# Redesigning an Antibody Fv Against MazF

The target is the bacterial toxin and transcriptional modulator MazF.

Target sequence: MVLTTLKGNDVILSQITSQAKFDSYSVPLDQADFTSGGLSQSSRIRPNRLFTADEEIIVYRAGHVSEAKLNEALDRLILILRQP

Starting antibody Fv, numbered sequentially along each chain, with binder residues marked H: (heavy) or L: (light) and target residues left unmarked: VH: QVQLQESGPGLVKPSETLSLTCTVSGGSISSDFSYQGWIRQPPGKGLEWIGSIDDSGTTNYNPSLKSRVTISVDTSKNQFSLKMNSMTAADTAVYYCARVEGDVYLLSGVVVVIRKFYWGQGTLVTVSS VL: QSALTQPPSVSGAPGQRVAISCTGSSADVDDGNSIHWYQQLPRTAPKLLIYGKRFRPSGVPDRFSGSQSGTSASLVITGLQPEDEADYFCQSYEYRGGYEVFGTGTKVTVL

The two are predicted to dock like this:
Amino acid sequence: MVLTTLKGNDVILSQITSQAKFDSYSVPLDQADFTSGGLSQSSRIRPNRLFTADEEIIVYRAGHVSEAKLNEALDRLILILRQP
Amino acid sequence: QVQLQESGPGLVKPSETLSLTCTVSGGSISSDFSYQGWIRQPPGKGLEWIGSIDDSGTTNYNPSLKSRVTISVDTSKNQFSLKMNSMTAADTAVYYCARVEGDVYLLSGVVVVIRKFYWGQGTLVTVSS
Amino acid sequence: QSALTQPPSVSGAPGQRVAISCTGSSADVDDGNSIHWYQQLPRTAPKLLIYGKRFRPSGVPDRFSGSQSGTSASLVITGLQPEDEADYFCQSYEYRGGYEVFGTGTKVTVL
């Protein structure tokens, strides 16, 4: 799912971290998950950490993830939101 | 707020090793996706990136300087250091320590980065006999 | 290692407009890679003027503006003031190689 402009240039971002201390909701992100580019460190997507920002503050695009990884992250977000 | 302060000698003899230390306050050098580095500026000239060390300890050096440069961290003191061997008069410059805080996000299928760059005040290093 | 190309100098009278170009290769400046701009007064560290292509940090006068298209960026100073006399540098980050790329620098002279 594309997190897209809400008004003007605003986008919704999901945090990525390289720190070892995570909750059970995070989704692994490794070099194999990239279709182009990548990160220098094994990382995790945090679907429970969402932020709104102006897209023009982004300095660069590090890479693209596979559709499978994107869907895994989105599915995890939906799971979190639907918890009783 | 993050602040950086260089320390070290202002005068180095030719062929000797420069050793500089940078103390970081207001942020951990081990922070997620952060890295620390060194930049120099010869008098009246442009800025030259020397190299960096990231939060995992991985170094990245300017290829033209790589054979002479070592950057290291001391996490217990929240400090990072530059050593540059075989100094010559051409190495006379203002040396800046620097910190980059990287915030990494997933935007749909794209991994995007926001960077915040901090400069030290600079220290003049003169190479003279 | 490549540098971003800037004119060595520009000049203008007080109140005038000056523009500074910053041009790089596609390896140093590609689509979606932002250029930052710095002002450097004599014997001081560079001060951030423009980040994320066009944003000004708090405290930077609105007479400073930035733009970026393709492999080129521009810093514009309108209403030029005597205190704007300084060196100006652009900066990019080459993320594939993990290195900082600085512009060659432009001296702005206020006549």
């Amino acid at each position: 799912m594309v997190l897209t402009t809400l008004k003007g240039n605003d986008v919704i971002l999901s945090q990525i971290t390289s720190q070892a201390k995570f909750d059970s909701y995070s989704v692994p992100l490794d070099q194999a998950d990239f279709t182009s580019g990548g990160l220098s460190q094994s990382s995790r997507i945090r679907p429970n950490r969402l932020f709104t920002a102006d897209e023009e503050i982004i300095v660069y695009r590090a890479g693209h993830v596979s559709e499978a990884k994107l869907n895994e992250a989105l599915d995890r977000l939906i799971l979190i939101l639907r918890q009783p | 707020q993050v602040q950086l302060q260089e320390s070290g000698p202002g005068l180095v003899k030719p062929s000797e090793t420069l050793s500089l230390t940078c103390t970081v306050s207001g942020g951990s050098i081990s922070s997620d996706f952060s890295y620390q580095g060194w930049i120099r500026q010869p008098p009246g000239k442009g800025l030259e990136w020397i190299g960096s060390i990231d939060d995992s300890g991985t170094t990245n050096y300017n290829p033209s300087l790589k054979s002479r440069v070592t950057i290291s961290v001391d996490t217990s003191k929240n400090q990072f250091s530059l050593k540059m061997n075989s100094m010559t008069a051409a190495d006379t410059a203002v040396y800046y320590c620097a910190r980059v805080e990287g915030d990494v996000y997933l935007l749909s299928g794209v991994v995007v980065v926001i960077r915040k760059f901090y400069w030290g005040q600079g220290t003049l290093v003169t190479v003279s006999s | 290692q490549s540098a971003l190309t800037q004119p060595p100098s520009v000049s203008g009278a007080p109140g005038q407009r000056v523009a500074i170009s910053c041009t790089g290769s596609s390896a140093d400046v590609d689509d979606g890679n932002s250029i930052h701009w710095y002002q450097q007064l004599p014997r001081t560290a560079p001060k951030l003027l423009i980040y994320g292509k066009r944003f000004r940090p708090s405290g930077v006068p609105d007479r400073f503006s930035g733009s970026q298209s393709g492999t080129s960026a521009s810093l514009v100073i309108t209403g030029l003031q005597p205190e704007d006399e300084a060196d100006y540098f652009c900066q990019s980050y080459e993320y594939r190689g993990g290195y900082e790329v600085f512009g060659t620098g432009t001296k702005v002279t206020v006549l």

Every structure and every change in binding described here was computed by a prediction model; none of it was measured at the bench.

## CDR-L2 and the first heavy-chain loop

We began in CDR-L2, with the starting design as the parent sequence. For the L:Phe55→Lys mutant, binding to the target probably improved. L:Phe55 had packed on Glu56 and Ile57. L:Lys55 kept both contacts and added a salt bridge with Asp54. The likely reason is charge: a positive side chain suits an acidic patch better than a neutral ring. This replacement was carried forward.

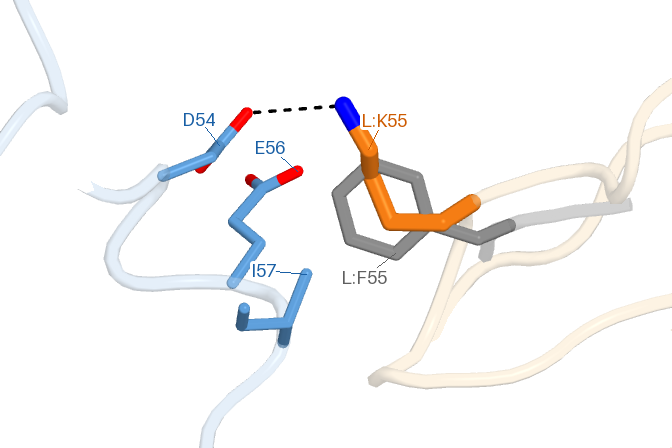
Close-up of L:Phe55→Lys with target residues Asp54, Glu56 and Ile57; the old side chain is gray, the new one orange and the target blue. These views use one predicted model apiece and draw its polar contacts as dashes; some don't hold up in repeat predictions, and the text doesn't count them.

Next came three replacements at once. Model output for H:Asp32→Arg, H:Phe33→Thr and L:Lys55→Arg: severely impaired binding to the target. In the parent sequence, H:Asp32 hydrogen-bonded to Thr17 and Ser18, H:Phe33 packed on Ile16, Thr17 and Ser18, and L:Lys55 held Asp54. The model could not place the mutant reliably, so there were no new contacts to compare, and the blame cannot be divided among the three. The parent stayed as it was.

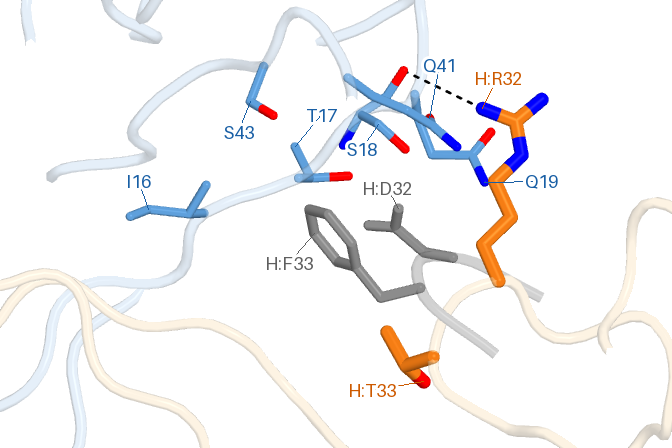
Close-up of H:Asp32→Arg and H:Phe33→Thr, with target residues including Ile16, Thr17, Ser18 and Gln19.

## CDR-H3 and the loops around it

Here H:Gly109→Thr, H:Arg115→Leu and L:Gly32→Ser were examined together. Predicted binding to the target was diminished by them. H:Thr109 kept the backbone hydrogen bond with Val65 and gained packing on Val65 and Leu70. H:Leu115, however, touched only Val59, where H:Arg115 had also packed on Tyr60. L:Ser32 made only faint contact, much as the glycine had. Elsewhere, L:Ser34 lost its hydrogen bonds to Ile58 and Val59, which may have mattered most. The trio was set aside.

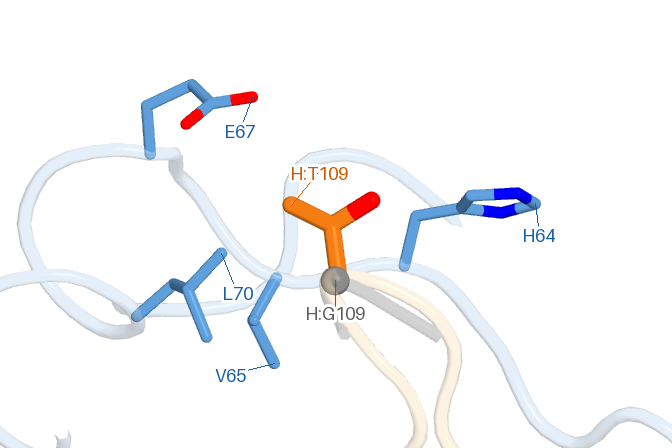
Close-up of H:Gly109→Thr with target residues His64, Val65, Glu67 and Leu70.

We then moved to a single position in CDR-H3. With H:Tyr105→Ser in place, the binder appeared, in the model, to underperform the parent sequence by a wide margin. H:Tyr105 had packed on Leu13, Ser14, Gln15 and Phe51; the serine reached only Leu13 and Phe51. Nearby, H:Leu106 also lost its packing on Ile16. The smaller side chain probably covered too little of the target. The tyrosine stayed.

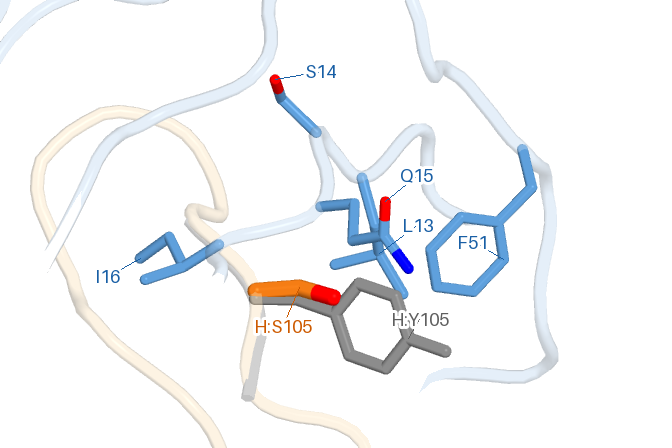
Close-up of H:Tyr105→Ser with target residues Leu13, Ser14, Gln15, Ile16 and Phe51.

The next mutant paired CDR-H2 with CDR-L1. Carrying H:Asp55→Asn and L:Gly32→Asn, the binder was, in relation to the parent sequence, improved in predicted binding. H:Asn55 kept the hydrogen bond to Gln41 that the aspartate had made. L:Gly32 had barely touched the target, whereas L:Asn32 packed on Arg61 and hydrogen-bonded to both its side chain and its backbone. The new contacts point to L:Asn32, a polar side chain where there had been none, but the two were not tested apart. Both joined the parent sequence.

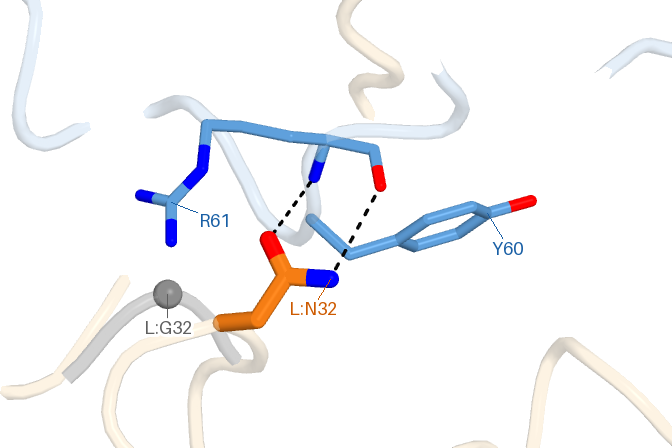
Close-up of L:Gly32→Asn with target residues Tyr60 and Arg61.

With a new parent in hand, an earlier replacement was tried again. For the H:Tyr105→Ser mutant, binding to the target probably deteriorated, though less steeply than before. The serine again kept Leu13 and Phe51 and gave up Ser14 and Gln15. L:Asn32 also lost its hydrogen bond to the Arg61 side chain, while L:His36 gained packing on Val59. Reduced side-chain size remains the plausible cause. The parent was unchanged.

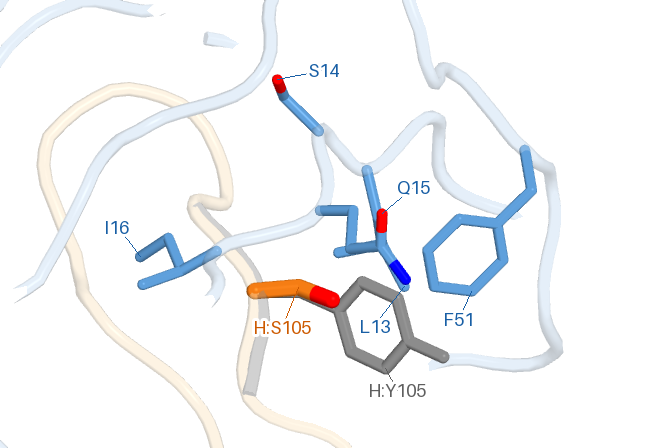
Close-up of H:Tyr105→Ser on the updated parent, with target residues Leu13, Ser14, Gln15, Ile16 and Phe51.

Model output for H:Asp54→Phe with H:Val112→Leu: heavily impaired binding to the target. H:Asp54, in CDR-H2, had only grazed Gln41, and H:Val112, in CDR-H3, had packed on Ile58. The mutant again gave no dependable placement, so the contacts cannot say which replacement did the harm. Neither was kept.

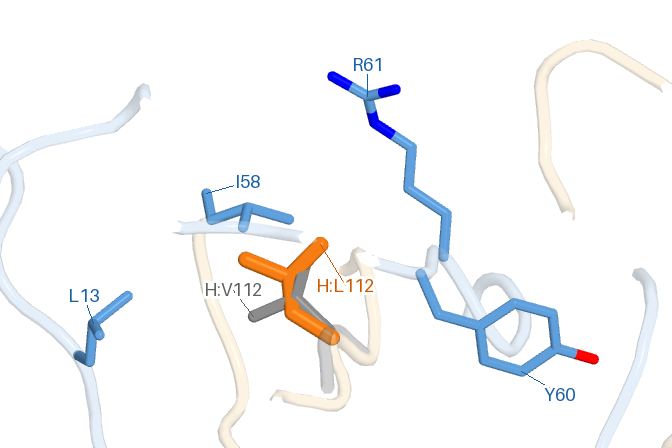
Close-up of H:Val112→Leu with target residues Leu13, Ile58, Tyr60 and Arg61.

Here H:Gly109→Asn was examined. Predicted binding to the target was diminished by it. The backbone hydrogen bond with Val65 survived, and the asparagine side chain added no listed contact. The losses lay across the interface: L:Asn32 dropped its hydrogen bond to the Arg61 side chain, and L:Ser34 its packing on Val59. Perhaps this spot has little room for any side chain, but the local contacts do not prove it. The glycine stayed.

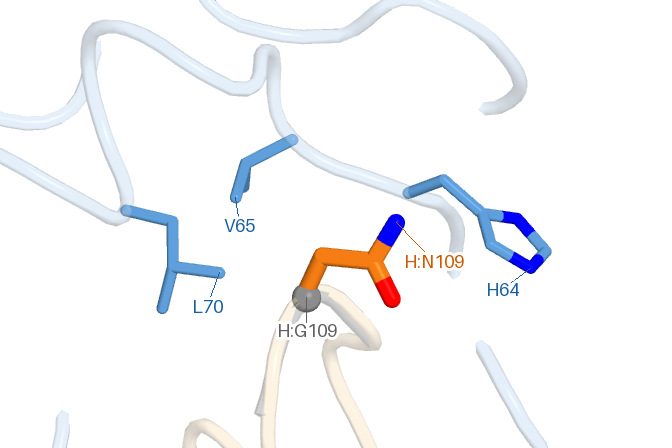
Close-up of H:Gly109→Asn with target residues His64, Val65 and Leu70.

With H:Asp32→Asn and H:Leu107→Tyr in place, the binder appeared, in the model, to underperform the parent sequence. H:Asn32 still hydrogen-bonded to Ser18, but lost its bond to Thr17 and its packing on Ser18 and Gln19. H:Tyr107 packed on Val11 and Leu13, just as the leucine had. The visible loss was therefore at H:32, where the negative charge had also gone, although the pair was never separated. The parent was retained.

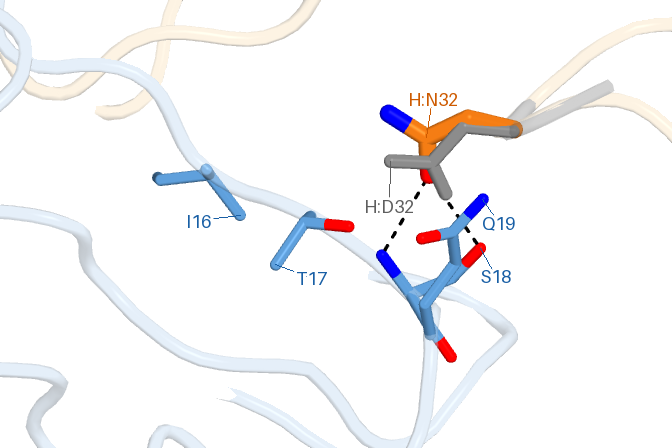
Close-up of H:Asp32→Asn with target residues Ile16, Thr17, Ser18 and Gln19.

We returned to H:105 with a different side chain. Carrying H:Tyr105→Asn, the binder was, in relation to the parent sequence, essentially unchanged in predicted binding. The asparagine packed on Leu13, Ser14 and Phe51, giving up only Gln15. Being larger than serine, it probably preserved more of the tyrosine's coverage. With no gain to show, it was not carried forward.

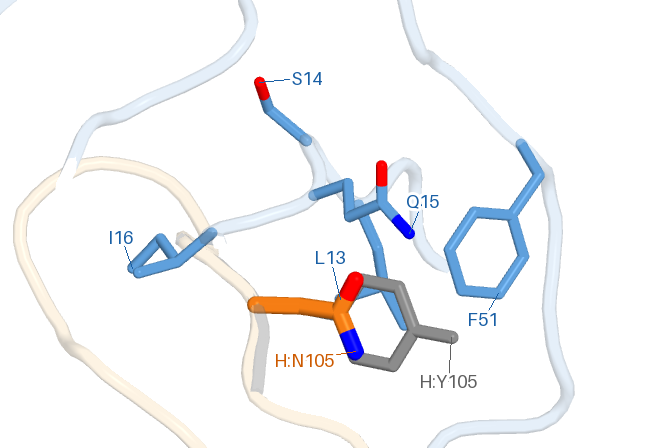
Close-up of H:Tyr105→Asn with target residues Leu13, Ser14, Gln15, Ile16 and Phe51.

For the H:Val111→Ser mutant, binding to the target probably deteriorated sharply. H:Val111 had packed on Ile16, Phe34, Leu39 and Ala62, and all of that disappeared. The backbone hydrogen bonds with Ala62 and Gly63 persisted, and the serine side chain added another to the backbone of Gly63. That evidently did not compensate, presumably because a greasy pocket prefers a nonpolar side chain. The valine stayed.

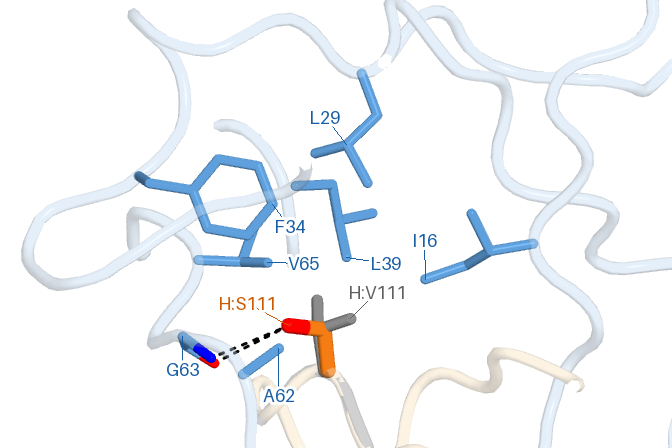
Close-up of H:Val111→Ser with target residues including Ile16, Phe34, Leu39, Ala62 and Gly63.

## The light-chain loops and their heavy-chain partners

Back in CDR-L2, model output for L:Lys55→Asn: strongly impaired binding to the target. The salt bridge with Asp54 vanished, and a hydrogen bond to the backbone of Glu56 took its place. L:Asn32 also lost its side-chain hydrogen bonds to Arg61. A neutral side chain probably could not replace the lysine's charge. The lysine was retained.

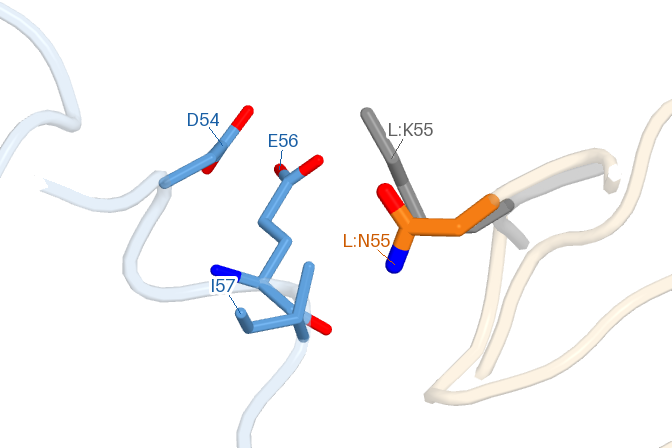
Close-up of L:Lys55→Asn with target residues Asp54, Glu56 and Ile57.

Here L:Tyr95→Lys, in CDR-L3, was examined. Predicted binding to the target was greatly diminished by it. L:Tyr95 had packed on Tyr60, and the lysine scarcely touched it. L:Asn32 lost its packing on Arg61 and its hydrogen bond to that residue's backbone. Losing an aromatic partner for Tyr60 is the likeliest reason. The tyrosine stayed.

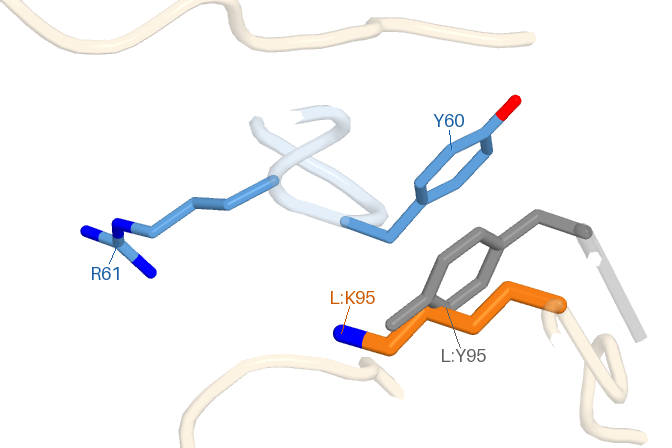
Close-up of L:Tyr95→Lys with target residues Tyr60 and Arg61.

With H:Asp32→Arg, H:Phe33→Tyr and L:Ser34→Arg in place, the binder appeared, in the model, to underperform the parent sequence. H:Arg32 kept only packing on Ser18. H:Tyr33 lost Ile16 but gained a hydrogen bond to Ser43. L:Arg34 kept the serine's contacts and added a salt bridge with Glu55. The clearest loss was the hydrogen bonding of H:Asp32, so that may be the cause, but the three came together. None was adopted.

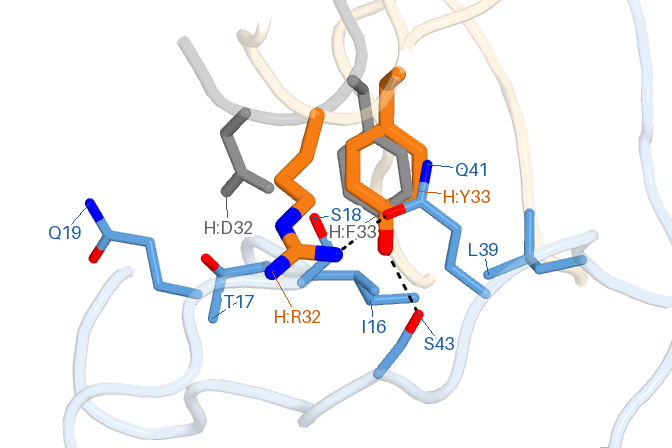
Close-up of H:Phe33→Tyr and H:Asp32→Arg, with target residues including Ile16, Thr17, Ser18 and Ser43.

Another trio followed. Carrying H:Gly102→Asp, H:Tyr105→Ser and L:His36→Phe, the binder was, in relation to the parent sequence, improved in predicted binding. H:Asp102 only brushed Tyr60, where the glycine had made no steady contact. H:Ser105 again kept just Leu13 and Phe51. L:Phe36 packed on Val59, which the histidine had barely met. Since H:Tyr105→Ser alone had weakened predicted binding on this same parent, the gain presumably needed one or both companions; which one is unresolved. All three were carried forward.

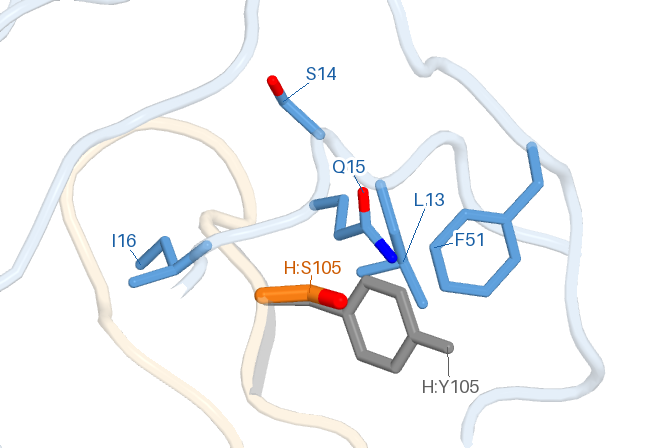
Close-up of H:Tyr105→Ser with target residues Leu13, Ser14, Gln15, Ile16 and Phe51.

For the L:Lys55→Asp mutant, binding to the target probably deteriorated markedly. Packing on Ile57 remained, but the salt bridge with Asp54 was gone. The aspartate put a negative charge beside Asp54 and Glu56, where repulsion is the likely problem. The lysine stayed once more.

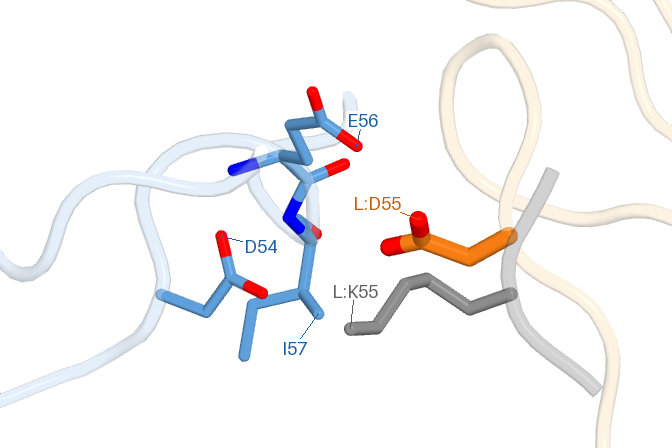
Close-up of L:Lys55→Asp with target residues Asp54, Glu56 and Ile57.

Model output for L:Ser34→Trp, in CDR-L1: impaired binding to the target. The tryptophan still packed on Val59 and kept the backbone hydrogen bond there, but the serine's side-chain hydrogen bond to the backbone of Ile58 was lost. The large ring probably fitted poorly where a small polar group had served. The serine was kept.

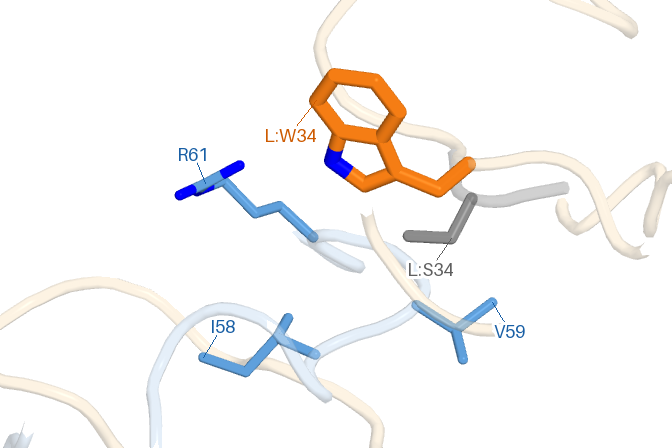
Close-up of L:Ser34→Trp with target residues Ile58, Val59 and Arg61.

Here L:Tyr95→Gln was examined. Predicted binding to the target was diminished by it. As with the lysine, packing on Tyr60 shrank to a faint touch, which again suggests that an aromatic ring is wanted. The parent sequence stood.

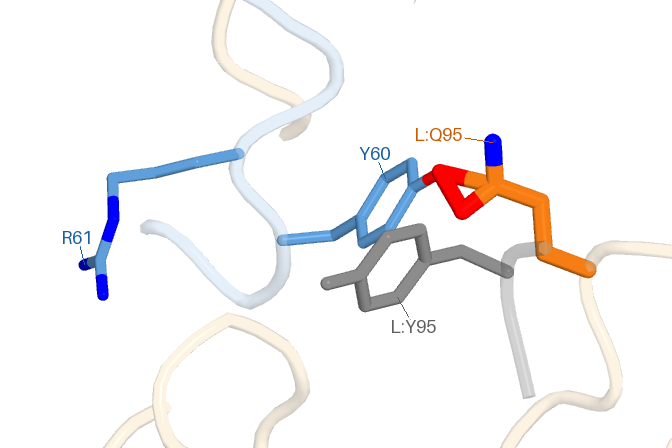
Close-up of L:Tyr95→Gln with target residues Tyr60 and Arg61.

## The design that emerged

The overall best was therefore the parent left by the H:Gly102→Asp, H:Tyr105→Ser and L:His36→Phe mutant, which also carried H:Asp55→Asn, L:Gly32→Asn and L:Phe55→Lys. Its predicted binding was far better than that of the starting design.

Final antibody Fv: VH: QVQLQESGPGLVKPSETLSLTCTVSGGSISSDFSYQGWIRQPPGKGLEWIGSIDNSGTTNYNPSLKSRVTISVDTSKNQFSLKMNSMTAADTAVYYCARVEDDVSLLSGVVVVIRKFYWGQGTLVTVSS VL: QSALTQPPSVSGAPGQRVAISCTGSSADVDDNNSIFWYQQLPRTAPKLLIYGKRKRPSGVPDRFSGSQSGTSASLVITGLQPEDEADYFCQSYEYRGGYEVFGTGTKVTVL

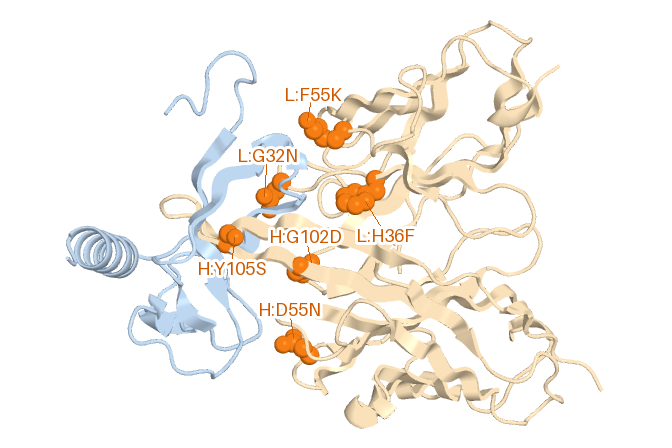
The whole final complex, with the target pale blue, the binder pale orange and the side chains that differ from the start shown as orange spheres.

## What MazF wants from a binder

The predictions favored a positive side chain at L:55, facing Asp54 and Glu56. Lysine outdid phenylalanine, asparagine and aspartate there; arginine was tried only alongside other replacements, so it remains open. They favored an aromatic at L:95 against Tyr60, and a nonpolar valine at H:111 among Ile16, Phe34, Leu39 and Ala62.

Small residues looked best at H:109 and L:34. Asparagine at H:109 and tryptophan at L:34 each lowered predicted binding alone, and the other bulkier choices there failed only in company. At H:32, aspartate is the safer choice for Thr17 and Ser18, though its substitutes were never tested singly.

H:105 was more forgiving. Asparagine matched tyrosine, while serine cost binding alone yet sat within an improved trio. Asparagine at L:32, near Arg61, and phenylalanine at L:36, against Val59, look promising, but each arrived with partners.

What the predictions advise against is removing the positive charge at L:55, the ring at L:95 or the greasy side chain at H:111. New contacts alone were no guarantee either: several mutants gained some and were still predicted to bind less well.